Nanobody mutations against a taro retrotransposon gag domain

The nanobody covered a largely helical surface of a retrotransposon gag domain-containing protein from taro (Colocasia esculenta), along with an adjoining loop. All structures and binding effects described here were computed rather than measured, and may be mistaken.

Target sequence: MQTQAHTQAALQAQLEAQAQVPVPQAQDHGRPSIMERFKRMSPPSFKGESDPLLAESWMREIEKIFRAIRCTEDDKVTLATYMLQERADVWWSSLLRTRFEDGAVKVGWDEFVRLFRAKFVPEHIQDKMEQESLS

Starting nanobody: QVQLQESGGGLVQAGGSLRLSCAASGNISSFLGMGWYRQAPGKEREFVAAILLKGRTYYADSVKGRFTISRDNAKNTVYLQMNSLKPEDTAVYYCASADYGYWGQGTQVTVSS

Numbering runs sequentially along each chain, with no antibody scheme. In the starting model, the binder's Tyr37, Phe47, Ala50, Leu52 and Ala98 surrounded target Phe100, while its Lys54 and Arg56 paired with target Asp89. Each step mutated the running best and was compared with it.

The first step, L52Y in CDR2, was predicted to bind much worse. Leu52 had rested against the target's Ser93, Leu96 and Phe100, whereas the tyrosine variant could not be docked reliably. A rigid ring may have been too bulky for that space.

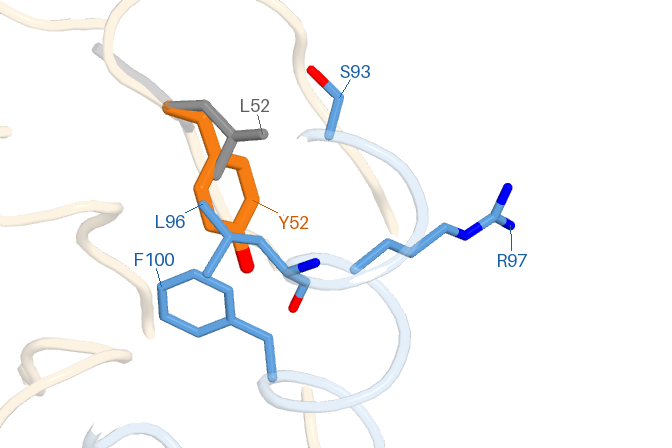
L52Y laid onto the earlier pose near target Ser93, Leu96 and Phe100, with the old side chain gray, the new one orange and target residues blue. The close-ups each come from a single predicted structure, whose polar contacts are dashed; the description keeps to bonds found in a majority of the models.

L52R was also predicted to bind far worse and gave no dependable pose. Arginine would have brought a long, charged side chain beside target Leu96 and Phe100. Both substitutions suggested a preference for something compact and nonpolar here.

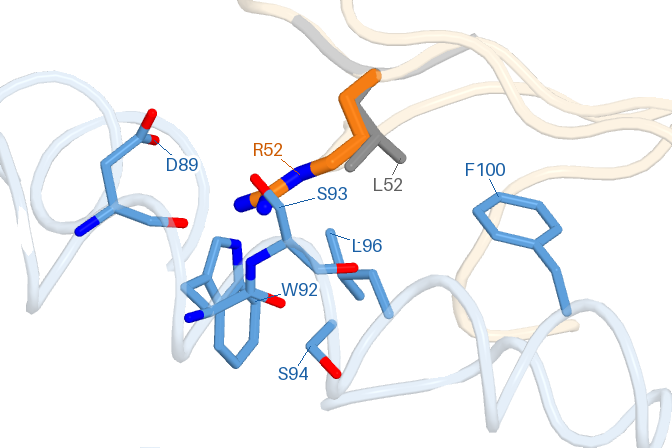
L52R laid onto the earlier pose near target Asp89, Trp92, Leu96 and Phe100.

With S30P/Y58T/D99V, predicted binding was worse. The binder's Ser30 had only grazed target Thr78, but Tyr58 had lain against target Arg97 and Asp99 had hydrogen-bonded to Thr78. Threonine has less reach than tyrosine, and valine's side chain cannot hydrogen-bond. Either could have mattered, though the new pose was too uncertain to tell.

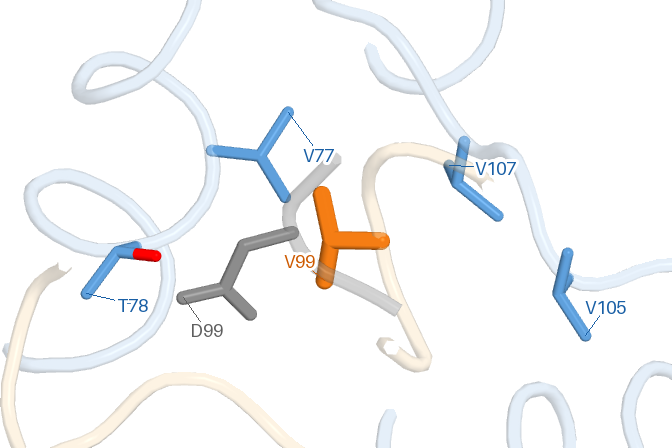
D99V beside target Val77, Thr78, Val105 and Val107.

G26S/N27T/L32G, all in CDR1, was predicted to bind much worse, with no settled placement. The binder's Gly26 and Asn27 had been peripheral, while Leu32 had nestled against target Thr78, Trp92 and Leu96. Losing that hydrophobic side chain was the likeliest cause, although it was not tested alone.

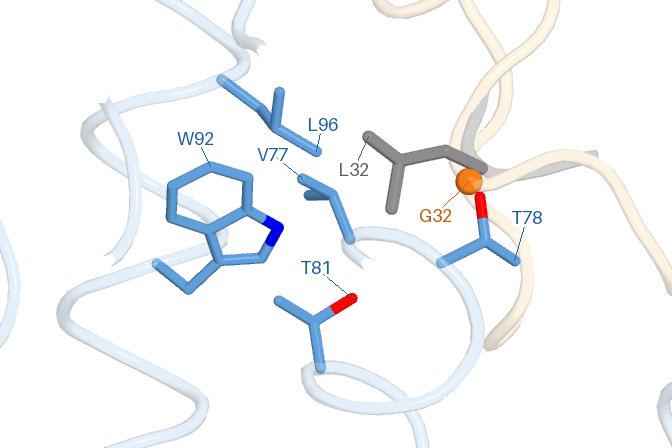
L32G beside target Thr78, Trp92 and Leu96.

The CDR3 step A98G/D99I/G101R was predicted to bind far worse. It removed the Ala98 methyl from target Phe100 and the Asp99 hydrogen bond to target Thr78, and put a positive charge where Gly101 had brushed target Lys106. Each was a plausible cost, but no trustworthy pose emerged to separate them.

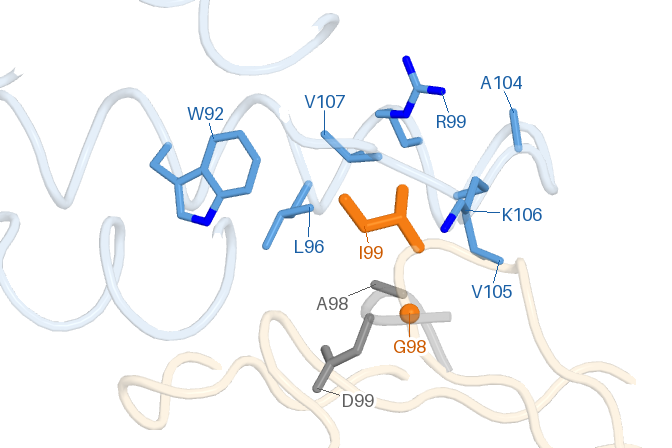
D99I and A98G laid onto the earlier pose near target Trp92, Leu96, Val105 and Lys106.

S30T/A98I/D99T was predicted to bind about as well as the starting design, which remained the running best. The binder's Thr30 made no consistent contact, and Ile98 met target Phe100 as alanine had. Thr99 only skimmed target Thr78 and the Val105 to Val107 loop, so the old hydrogen bond appeared dispensable in this combination.

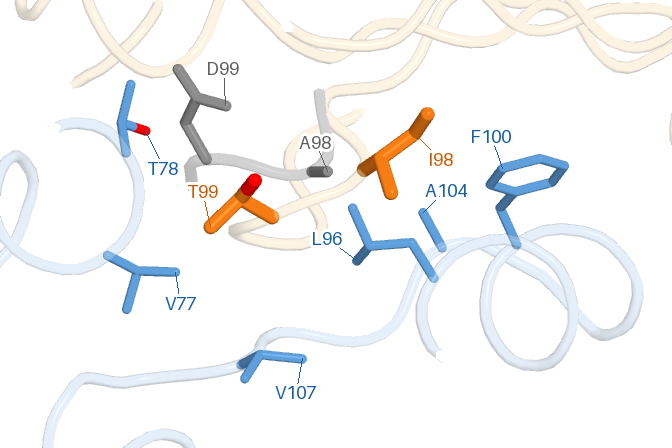
A98I and D99T near target Thr78, Phe100 and Val107, with the old binder laid onto the new pose.

For G33I/G35Y/K54I, the prediction was much worse binding and no reliable pose. The binder's Lys54 had hydrogen-bonded to the backbone of target Tyr82 and Leu84, leaned on Tyr82 and formed a salt bridge with Asp89. Isoleucine could supply none of those polar interactions. Large side chains in place of the two CDR1 glycines may also have crowded nearby target Phe100.

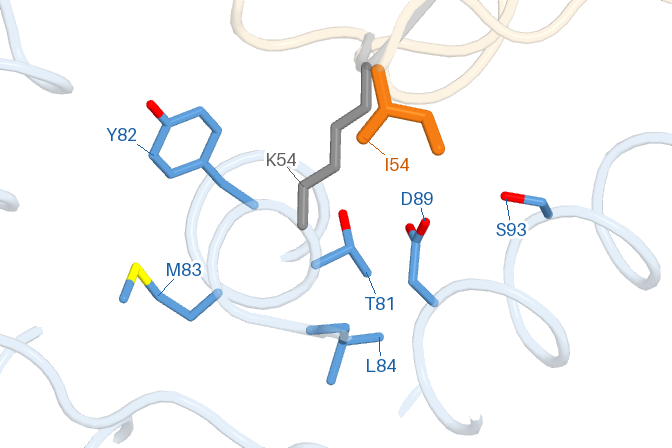
K54I laid onto the earlier pose near target Tyr82, Leu84 and Asp89.

F31T/G33F/L53H was likewise predicted to bind far worse, and its position on the target was unresolved. The binder's Phe31 had scarcely reached target Thr78, while Leu53 had sat against target Tyr82, a contact that the more polar histidine might have weakened. This was also another bulky replacement for Gly33, hinting at limited room there.

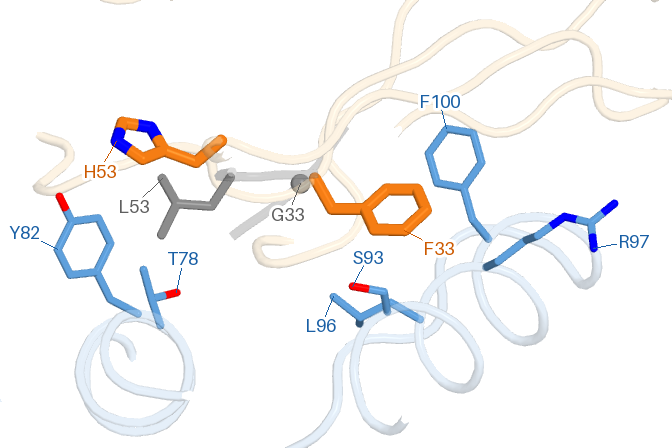
G33F and L53H near target Tyr82, Leu96 and Phe100.

A50I in CDR2 was predicted to bind much better and became the running best. Isoleucine contacted target Phe100 as alanine had, and probably filled the space beside the ring more completely. The pose shifted too: the binder's Ala96 took up contact with Phe100, Leu52 lost it, and Tyr100 reached target Lys106.

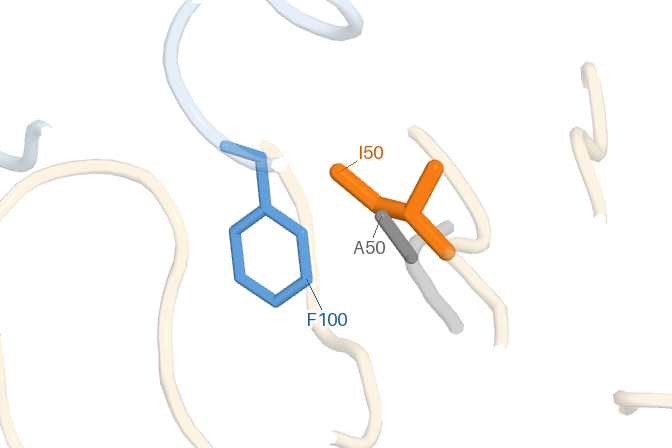
A50I beside target Phe100.

Y58F/D99N/Y100R was predicted to bind better still and was carried forward. The binder's Phe58 kept the tyrosine's contacts with target Ser93 and Arg97, and Asn99, like the aspartate in this pose, touched the target only lightly. Arg100 gave up the contact with target Lys106, retained the packing and backbone hydrogen bond to target Asp74, and added a salt bridge with Asp75. The binder's Leu32 also regained target Trp92. A positive charge beside two aspartates was an appealing explanation, but no variant isolated it.

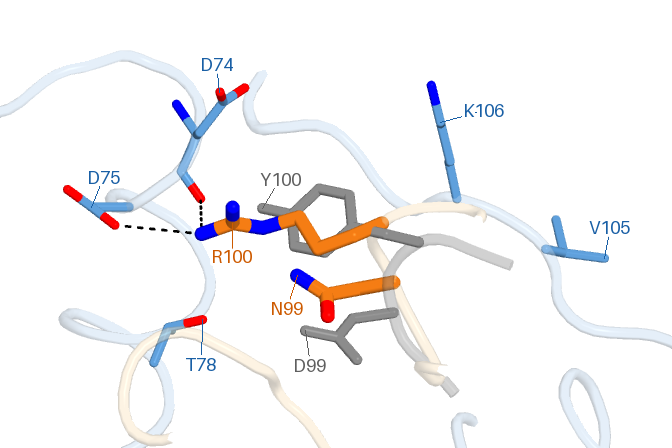
Y100R and D99N near target Asp74, Asp75, Thr78 and Lys106.

S29N/A96W/N99F was predicted to bind much worse. The binder's Asn29 made only glancing contacts, Trp96 reached target Phe100 and Val105, and Phe99 settled onto target Val77, Trp92 and Leu96. As the pose moved, the binder's Leu32 lost Val77 and Leu96, and Tyr37 stopped packing against Phe100. The new rings seemed to have displaced existing contacts.

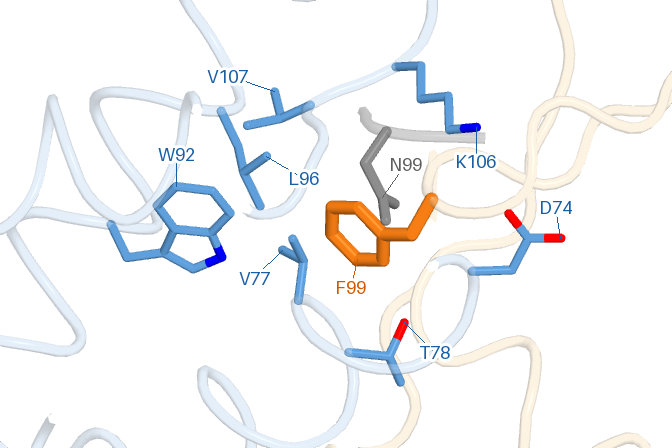
N99F beside target Val77, Trp92 and Leu96.

G35P left predicted binding essentially unchanged and was not kept. Glycine had lain at the edge of target Phe100, and proline made no lasting contact. In the shifted pose, the binder's Leu32 lost its packing with target Trp92, and Tyr37 with target Phe100 and Gly103. The contacts did not explain why this cost so little.

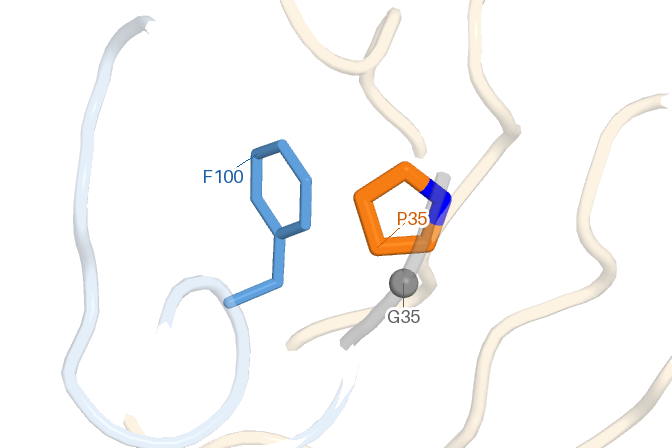
G35P near target Phe100.

R56N in CDR2 was predicted to bind far worse. Arginine had made a salt bridge with target Asp89 and a hydrogen bond to Ser93, and the shorter asparagine hardly reached either. The binder shifted, with Asn99 and Arg100 forming backbone hydrogen bonds to target Val105 and Trp103 resting against it. These apparently did not make up for the loosened hold on the helix.

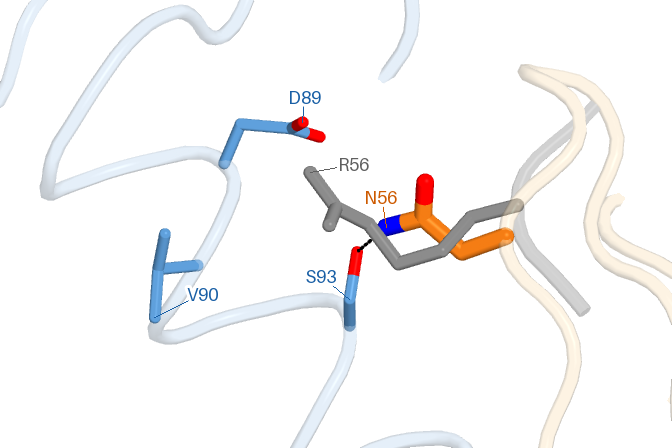
R56N near target Asp89 and Ser93.

G35P/I50A/R56D was predicted to bind better and became the running best. The binder's Pro35 now pressed against target Phe100, the restored Ala50 still touched it, and Leu52 returned to it. Asp56 kept the hydrogen bond to target Ser93 but put a like charge near Asp89. In the new pose, the binder's Lys54 added a hydrogen bond to the backbone of target Thr81, and Tyr37 traded packing on Phe100 for Val105. The binder's Ser30 and Leu32 lost contacts with target Thr78 and Val77, respectively.

The earlier single mutations did not foreshadow this result. Proline and isoleucine may have been alternative ways to fill the space around target Phe100, and the Ser93 bond, which asparagine lacked, may have mattered more than the salt bridge. No one mutation could be credited.

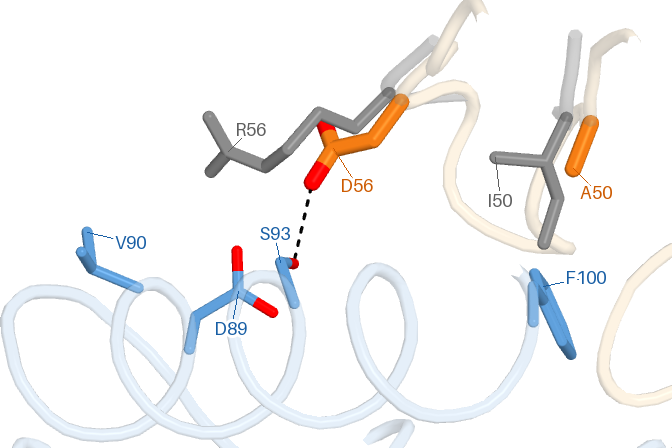
R56D and I50A near target Asp89, Ser93 and Phe100.

F31S/K54N/N99Y was predicted to bind much worse and yielded no credible pose. The binder's Phe31 had made little contact, but Asn99 had by now hydrogen-bonded to the backbone of target Val105 and Val107 and rested on Lys106, an arrangement tyrosine might have disturbed. Asparagine at binder position 54 lacked lysine's reach and charge, which probably cost the bonds to the target backbone and Asp89.

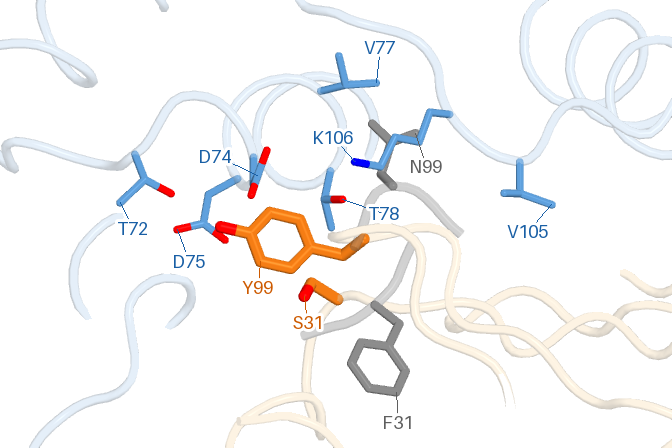
N99Y and F31S laid onto the earlier pose near target Asp74, Thr78, Val105 and Lys106.

The best design overall came from the G35P/I50A/R56D step and differed from the start by G35P/R56D/Y58F/D99N/Y100R. It was predicted to bind far better than the starting nanobody, with a confidently modelled interface.

Final nanobody: QVQLQESGGGLVQAGGSLRLSCAASGNISSFLGMPWYRQAPGKEREFVAAILLKGDTFYADSVKGRFTISRDNAKNTVYLQMNSLKPEDTAVYYCASANRGYWGQGTQVTVSS

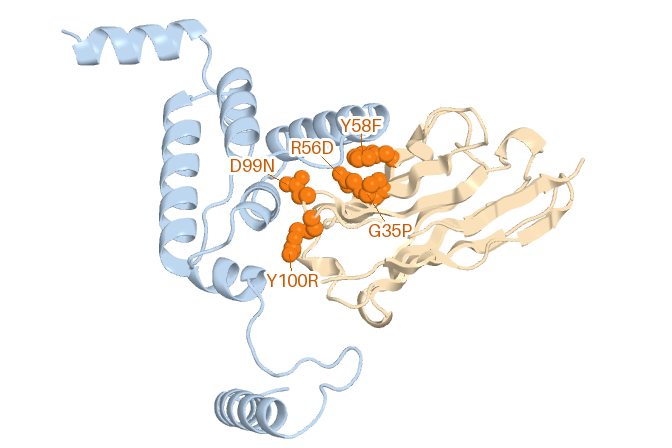
The final complex, with the target pale blue, the binder pale orange and the side chains that differ from the start as orange spheres.

The predictions favored a snug nonpolar pocket around target Phe100, built from the binder's Tyr37, Phe47, Leu52 and Ala98, plus either Ile50 or, alongside Asp56, Pro35 with Ala50. They also favored keeping the binder's Leu32 against target Trp92 and Leu96, and Lys54 against target Asp89 and the nearby backbone. The better designs had a hydrogen bond from binder position 56 to target Ser93, an aromatic ring at 58, a small polar residue at 99 and arginine at 100 facing target Asp74 and Asp75. The predictions argued against tyrosine or arginine at binder position 52 and asparagine at 56. On weaker evidence from combined mutations, they also disfavored removing Leu32 or Lys54 and placing bulky side chains at 33 or 99.